# Tuning a nanobody against a surface-adhesin protein E-like domain

The target was a surface-adhesin protein E-like domain-containing protein from Pseudomonadota, and the sequence used may cover just one domain. The binding site spanned several strands, their neighboring loops and a little of a helix, with a mix of aromatic, aliphatic and charged side chains.

Target sequence: MKTTKRFALTLALALLNGAALAEWVEIEKFEDGIRVFVDRTSLRRSGDMAQLEHLVRWSEPQRDEGLPAYLSTIVRTAYNCTSKREKYLSSTSYAGAMGNGAKVVADDNEAQGWYSISESSMEDKLWKIACGLN

Starting nanobody (VHH, 122 residues): EVQLLESGGGEVQPGGSLRLSCAASGSSFRLFPMSWYRQAPGKQREWVSTINAGGTTYYAESVKGRFTISRDNAKNTLYLQMSSLRAEDTAVYYCARGGGMGSAGEGDVAYWGQGTLVTVKP

Predicted structure:
């Protein structure tokens, strides 16, 4: 089938590139329809440390003063797999849902320290994914 | 660096109302849980309320039904609407931002405001 061959080739080429290659899997849905997704292909590990990206899909357009609206925010977080702590590293907000469209705003001001992760929280789910031991 | 600045404290009669505000500097306000804490003279600081990034609210038992936490993400502002105030609500009220992006109630605090005094007259 032509689509199957093209799909297989596209998958091989897609592994070489970009945000279109993210594999977003929903892990949380909040009141008012905000949804959170993780991209396991973003996982980077070094010893007891891991980094992982998650995406917030806003239920309505978000707008900061003087900026265009955005529909999604990709967040990069570091995890300590031994102490069960997290550290916010950065975020980028996009005009489209699911990380699509133009970048609208970015925040590169990482957290000053490492913070405890509560049992059964969204961060607990992300930590278990990032640290792979469960 | 995130800075938090509370306002809206003051003196009020028993049964009265006040609305506290907390202006947050920096970016990414909407990604983090925000909380109110309070400290009465001679007492330990205690948790009052949390609103997480998704808008879910949590309250200490002593304030349920009287206090309402809310946030305005476009303005980077946290609010606490206090009603049916009592003498025991007299305290310095602190704005706090969580260190994680969590969905749970009380958690670790990464940043504290300087506080705003609420005095409920006898």
């Amino acid at each position: 089938m032509k689509t199957t061959k093209r799909f297989a080739l596209t998958l091989a080429l897609a592994l070489l590139n970009g945000a279109a290659l993210a594999e977003w899997v929903e892990i949380e849905k909040f009141e008012d329809g905000i949804r959170v997704f993780v991209d396991r292909t973003s996982l980077r590990r070094s010893g007891d440390m891991a980094q992982l990206e998650h995406l917030v899909r806003w239920s309505e357009p978000q707008r900061d003063e003087g900026l265009p609206a955005y529909l999604s925010t990709i967040v990069r977080t570091a995890y300590n797999c031994t102490s069960k702590r997290e550290k916010y590293l950065s975020s980028t907000s996009y005009a489209g849902a699911m990380g699509n469209g133009a970048k609208v705003v970015a925040d590169d001001n990482e957290a000053q320290g490492w913070y405890s992760i509560s049992e059964s929280s969204m961060e607990d789910k992300l930590w278990k994914i990032a640290c792979g031991l469960n | 660096e995130v800075q938090l600045l509370e306002s809206g404290g003051g003196e009020v009669q028993p049964g009265g109302s006040l609305r506290l505000s907390c202006a947050a500097s920096g970016s990414s306000f909407r990604l983090f849980p925000m909380s109110w804490y309070r400290q009465a003279p001679g007492k330990q600081r205690e948790w009052v309320s949390t609103i997480n990034a998704g808008g879910t609210t949590y309250y200490a038992e002593s304030v349920k039904g009287r206090f309402t936490i809310s946030r305005d993400n476009a303005k980077n502002t946290l609010y606490l609407q206090m009603s049916s105030l009592r003498a025991e609500d007299t305290a310095v009220y602190y704005c706090a931002r969580g260190g994680g992006m969590g969905s749970a109630g009380e958690g670790d605090v990464a940043y504290w405001g300087q506080g705003t005094l609420v005095t409920v007259k006898p």

All structures and binding effects here were computed, and none was measured. Numbering runs sequentially along each chain and follows no antibody scheme.

In the starting model, the binder's CDR1 placed R30 against target W58 and Y70, L31 against target W58, T73 and V75, and F32 against target Y88. CDR3 reached target Q112, Y115, S116 and E123. Each variant was compared with the baseline, meaning the best design up to that point.

## 1. L31F, G54Y and M101L

The predicted effect of L31F, G54Y and M101L on binding was favorable. In CDR1, F31 kept the leucine's contacts with target W58, T73 and V75 and also reached S91. In CDR2, G54 had only grazed target F30 and I34, whereas Y54 lay against both, plus V56 and M122. An aromatic ring plausibly covered this hydrophobic patch in a way glycine could not.

In CDR3, the backbone of M101 had hydrogen-bonded to target E123. L101 instead rested against target E86 and bonded to it through the backbone, while binder S103 picked up hydrogen bonds to E123. This comparison could not divide the credit, and all three edits were carried into the new baseline.

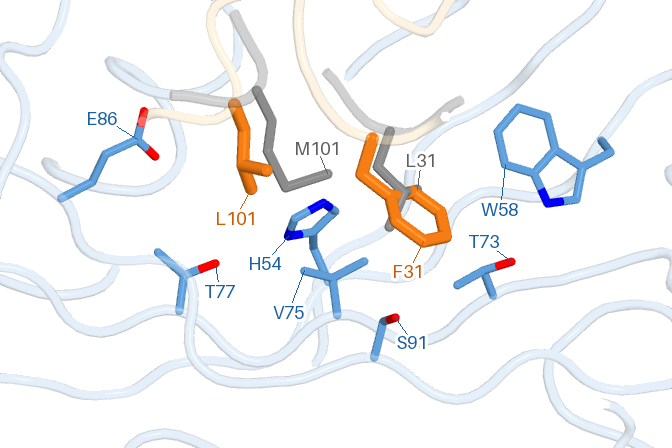
M101L and L31F near target W58, T73, V75, E86 and S91, with old side chains in gray, new ones in orange and target residues in blue. Throughout, dashed lines are the polar contacts of just the one model drawn; the description keeps to bonds found in a majority of the models.

## 2. A53L, G102R and A110Q

Much weaker binding was computed for A53L, G102R and A110Q. In the baseline, CDR2's A53 brushed target W58, while in CDR3 the G102 backbone bonded to target E123 and A110 sat against target Y115. The variant had no reliable docked position, so its contacts could not be read. Enlarging three small residues may have crowded the interface. The baseline stood.

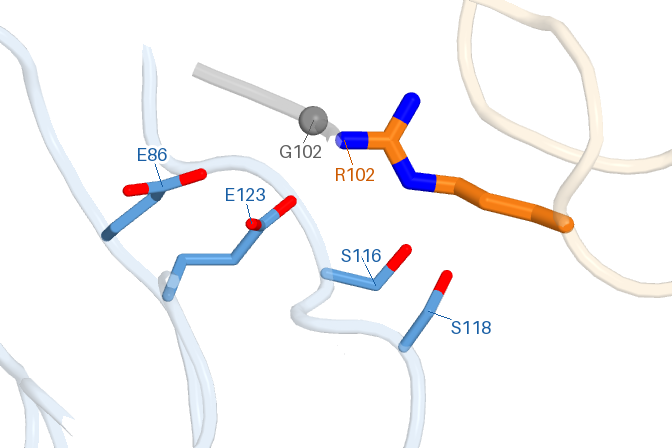
G102R overlaid on the earlier design's pose, beside target E86, S116, S118 and E123.

## 3. S103K

Checked in silico, S103K looked like a large downgrade. This CDR3 serine had hydrogen-bonded to target E123 and the backbone of M122, while lysine found no lasting partner. Binder G102 also lost its bond to E123, and R30 stopped packing against target Y70. A long, positively charged side chain seemed to suit this spot poorly, even with a glutamate nearby. The edit was dropped.

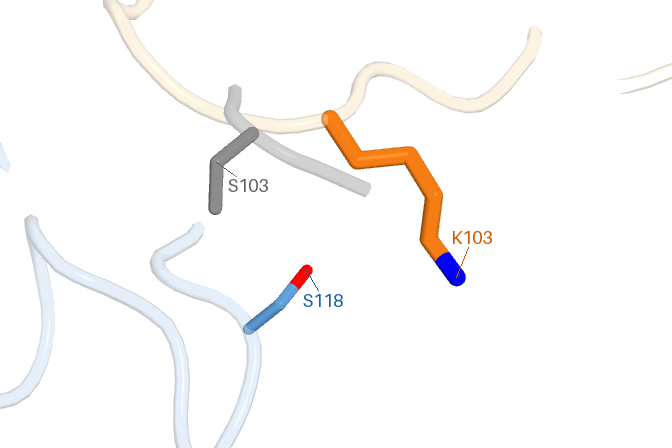
S103K near target S118, with the old binder overlaid on the new pose.

## 4. A110F

The prediction for A110F was strongly unfavorable to binding. Alanine at this CDR3 position had touched target Y115, and phenylalanine extended that to G113 and W114, but the binder shifted. Its F31 gained target Y88, and its F32 gained target A111 and Y115.

In exchange, binder R30 lost its packing with target Y70, F31 left target W58, and L101 lost its backbone bond to target E86. The ring apparently bought new contacts by displacing more useful ones, and it was not kept.

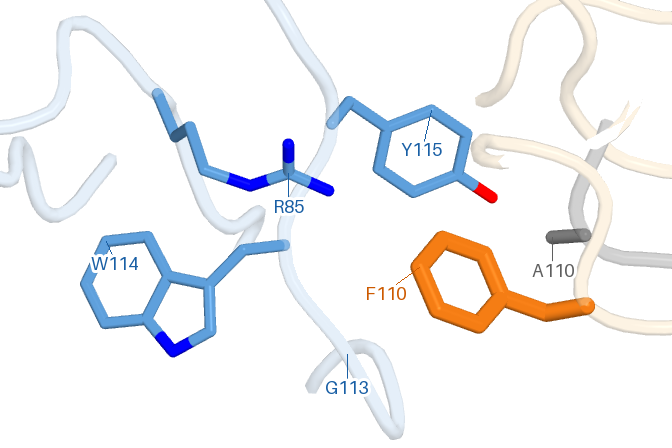
A110F with target R85, G113, W114 and Y115.

## 5. R30F, Y54V and L101N

For R30F, Y54V and L101N, the calculation gave far weaker binding. Binder R30 had lain against target W58 and Y70, hydrogen-bonded to Y70 and formed a salt bridge with D64. Phenylalanine can supply neither polar interaction. Valine offered less reach than Y54 across the target's hydrophobic patch, and asparagine replaced the leucine resting on target E86. With no trustworthy model of the complex, any of these could have been responsible, and none was retained.

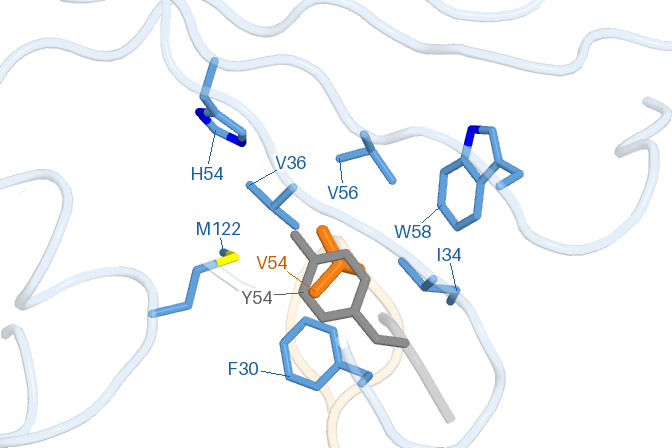
Y54V with target F30, I34, V36, V56 and M122.

## 6. S103M

In silico, S103M looked like a wash. Methionine gave up the serine's hydrogen bonds to target M122 and E123 and only skimmed S118. The binder's G102 backbone switched from target E123 to E86, D108 gained packing with target S116 but lost its salt bridge to R85, and F31 lost target V75.

The serine's bonds therefore seemed replaceable, which suggests that the trouble with S103K involved its charge or the lack of compensating contacts. The baseline kept serine.

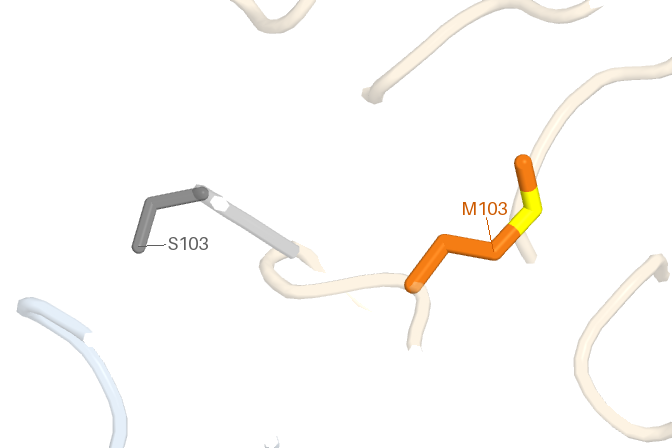
S103M with the old binder overlaid on the new pose and no target residue close enough to draw.

## 7. R30N, Y54T and A110M

The modelled effect of R30N, Y54T and A110M on binding was highly unfavorable. No dependable complex emerged. Asparagine lacks the length and charge that R30 had used at target W58, Y70 and D64, and threonine lacks the ring that Y54 had laid over target F30, I34, V56 and M122. Methionine added bulk where A110 had met target Y115.

As in variant 5, positions 30 and 54 changed together, so their separate importance stayed unresolved. The edits were discarded.

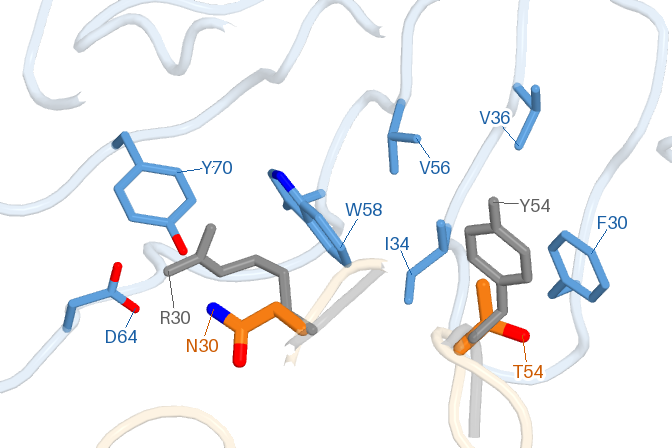
Y54T and R30N overlaid on the earlier design's pose, among target F30, I34, V56, W58, D64 and Y70.

## 8. S27V, N52G and S103G

Computed binding fell sharply with S27V, N52G and S103G. Binder S27 in CDR1 and N52 in CDR2 had made only glancing contact with target D107 and F30, respectively, while S103 had bonded to target M122 and E123. The variant could not be placed with confidence. Two new glycines may have loosened the loops, but the old contacts alone did not explain so large a drop. The baseline was unchanged.

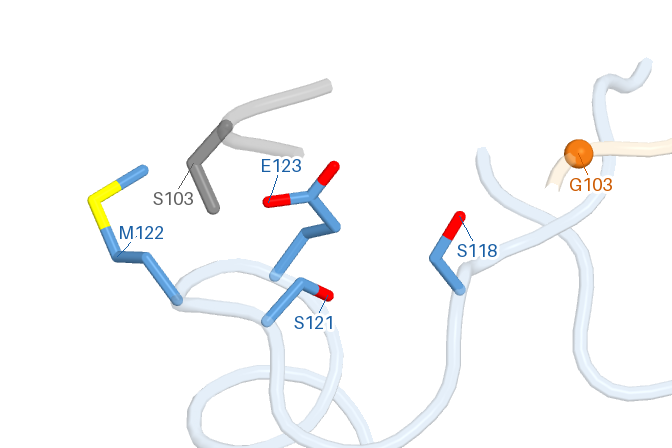
S103G overlaid on the earlier design's pose, near target S118, S121, M122 and E123.

## 9. S28T, G102Y and S103P

When modelled, S28T, G102Y and S103P looked like a major downgrade. CDR1's S28 had hydrogen-bonded to target D107, and binder G102 and S103 had both engaged target E123. No convincing binding mode remained. Tyrosine disfavors some backbone angles open to glycine, and proline constrains the chain and removes its amide hydrogen, so a distorted CDR3 was a reasonable suspect. None of the edits went forward.

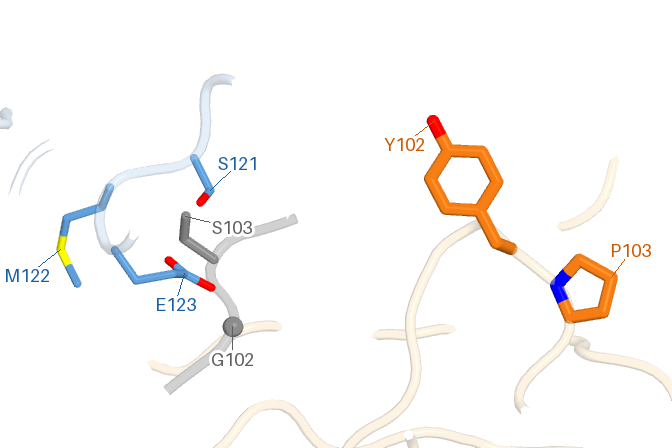
S103P and G102Y overlaid on the earlier design's pose, beside target S121, M122 and E123.

## 10. F31Y

The predicted effect of F31Y on binding was severely unfavorable. Binder F31 had nestled among target W58, T73, V75 and S91, and adding just a hydroxyl left the nanobody without a credible placement. In these fairly nonpolar surroundings, that group may have lacked either room or a hydrogen-bond partner to repay the cost of shedding water. Phenylalanine stayed.

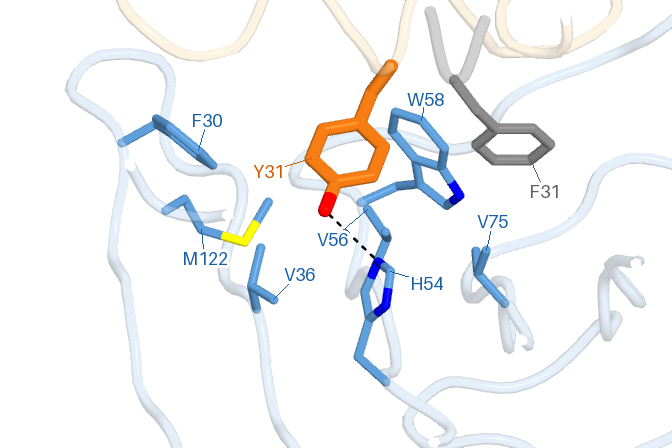
F31Y with target H54, V56, W58 and V75 among the surrounding residues.

## 11. S28T, T56S and D108E

Essentially unaltered binding was computed for S28T, T56S and D108E. T28 lost the serine's hydrogen bond to target D107 and merely brushed it. In CDR2, S56 grazed target F30 just as threonine had.

In CDR3, E108 preserved the aspartate's salt bridge to target R85, its packing with Y115 and its bond to the S116 backbone, though not the bond to that serine's side chain. Binder S103 gained contact with target F30. These conservative swaps seemed tolerable as a group, but they were not adopted.

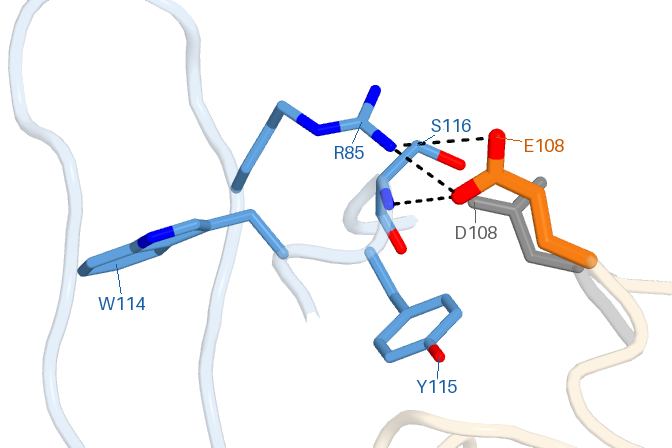
D108E with target R85, W114, Y115 and S116.

## 12. L101R

Checked computationally, L101R looked like a steep downgrade. Leucine had rested against target E86 and bonded to it through the backbone. Arginine might seem a natural partner for that glutamate, yet the variant had no reliable bound arrangement. A salt bridge needs suitable geometry, and this position may have had little room for a longer, charged side chain. The baseline kept leucine.

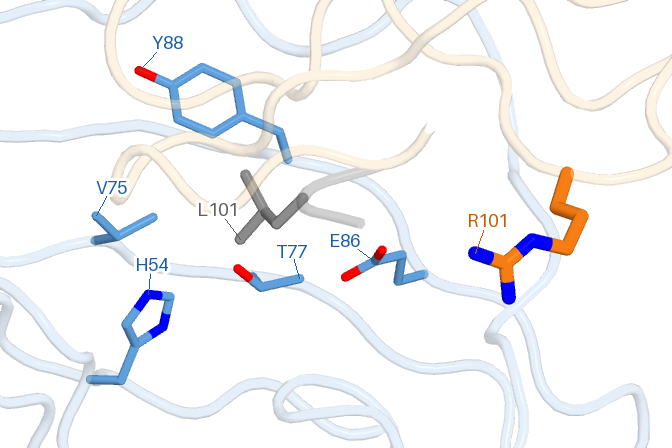
L101R overlaid on the earlier design's pose, among target H54, V75, T77, E86 and Y88.

## 13. G107D

The prediction for G107D was favorable to binding. Neither glycine nor aspartate at this CDR3 position touched the target consistently, so direct contact did not explain the result. Elsewhere, the binder's G102 backbone exchanged its bond to target E123 for bonds to E86 and S118, while F31 lost target V75 and S91.

Aspartate, being less flexible than glycine, may have favored a loop shape that presented the backbone better. G107D was carried into the new baseline.

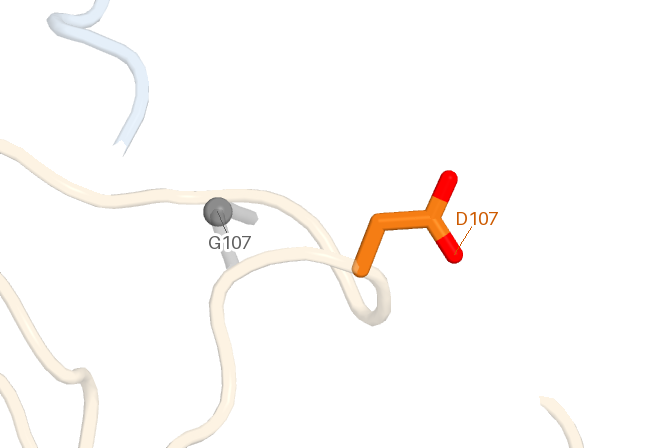
G107D with the old binder overlaid on the new pose and no target residue near enough to show.

## 14. G100L

For G100L, computed binding was much weaker. This CDR3 glycine had only lightly touched target E86 and Y115, and the leucine variant could not be docked convincingly. Light contact does not guarantee spare room: the glycine may have allowed a close approach or a turn that leucine could not. The edit was dropped.

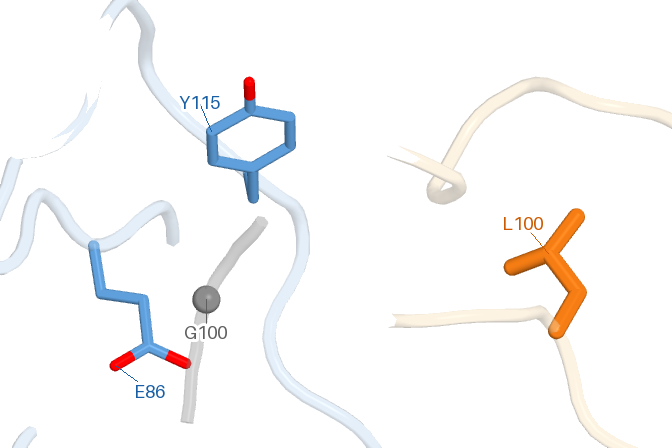
G100L overlaid on the earlier design's pose, near target E86 and Y115.

## 15. T56D

In silico, T56D looked like a serious downgrade. Binder T56 in CDR2 had no persistent target contact in this baseline, and the variant gave no dependable complex, so the contacts offered no explanation. Serine had been tolerated here in variant 11, so one guess is that negative charge was unwelcome near target F30. Threonine was retained.

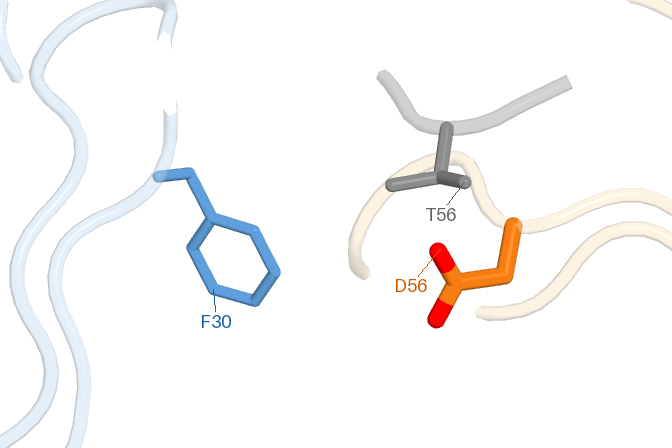
T56D beside target F30.

## 16. G102Y, S103P and A110D

The modelled effect of G102Y, S103P and A110D on binding was strongly unfavorable. Binder G102 had bonded to target E86 and S118, and S103 to the backbone of target S116, but neither replacement held a stable contact. D110 kept the alanine's packing with target Y115, added Q112 and hydrogen-bonded to both.

The binder shifted, with F31 gaining target V75, Y88 and S91 while L101 lost its bond to target E86 and its packing with E123. The shared result with variant 9 cast suspicion on G102Y and S103P, although neither was tested alone. The baseline stood.

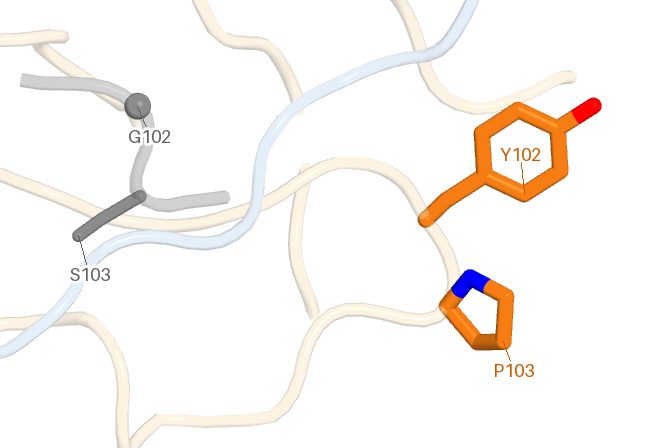
G102Y and S103P with the old binder overlaid on the new pose and no target residue within drawing range.

## 17. F31L

Far weaker binding was computed for F31L, which restored the starting residue. Leucine touched target W58 and T73 just as phenylalanine had, but the binder moved. Over in CDR3, L101 and G102 lost their backbone bonds to target E86, and L101 lost its packing with target E123.

This isolated one edit from variant 1 and supported the value of F31, at least in this background. Its ring may have set the angle at which the whole nanobody met the target, and it was kept.

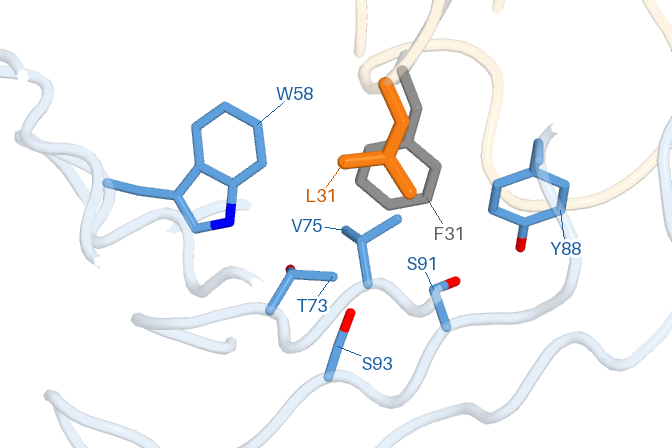
F31L with target W58, T73, V75, Y88, S91 and S93.

## The best design and what the predictions favored

The best design was variant 13, carrying L31F, G54Y, M101L and G107D. Its predicted binding ranked far above that of the start, and its interface was modelled with confidence.

Final sequence: EVQLLESGGGEVQPGGSLRLSCAASGSSFRFFPMSWYRQAPGKQREWVSTINAYGTTYYAESVKGRFTISRDNAKNTLYLQMSSLRAEDTAVYYCARGGGLGSAGEDDVAYWGQGTLVTVKP

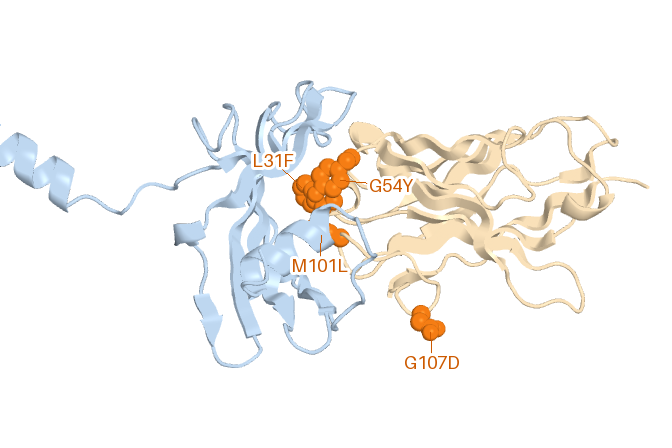
The whole final complex, with the target in pale blue, the binder in pale orange and side chains that differ from the start as orange spheres.

In CDR1, the predictions favored phenylalanine at binder position 31, against target W58 and T73, over both leucine and tyrosine. Beside it, R30 combined packing and hydrogen bonding around target W58, Q62 and Y70, and F32 met target Y88. In CDR2, they favored a design with aromatic Y54 covering target F30, I34, V36, V56 and M122. The evidence for positions 30 and 54 came only from combined edits, and position 32 was never varied.

In CDR3, the favored arrangement had leucine at 101 against target Y88 and E123, glycines at 100 and 102, and backbone hydrogen bonds to target E86 and S118. Aspartate at 107 appeared to help indirectly, while an acidic residue at 108 and a small alanine at 110 met target Y115.

The predictions argued against bulk at binder positions 100 and 110, positive side chains at 101 and 103, aspartate at 56 and, less certainly, large residues at 102 or proline at 103. Overall, they favored aromatic packing from CDR1 and CDR2, paired with a CDR3 whose backbone could lie close enough to hydrogen-bond to the target.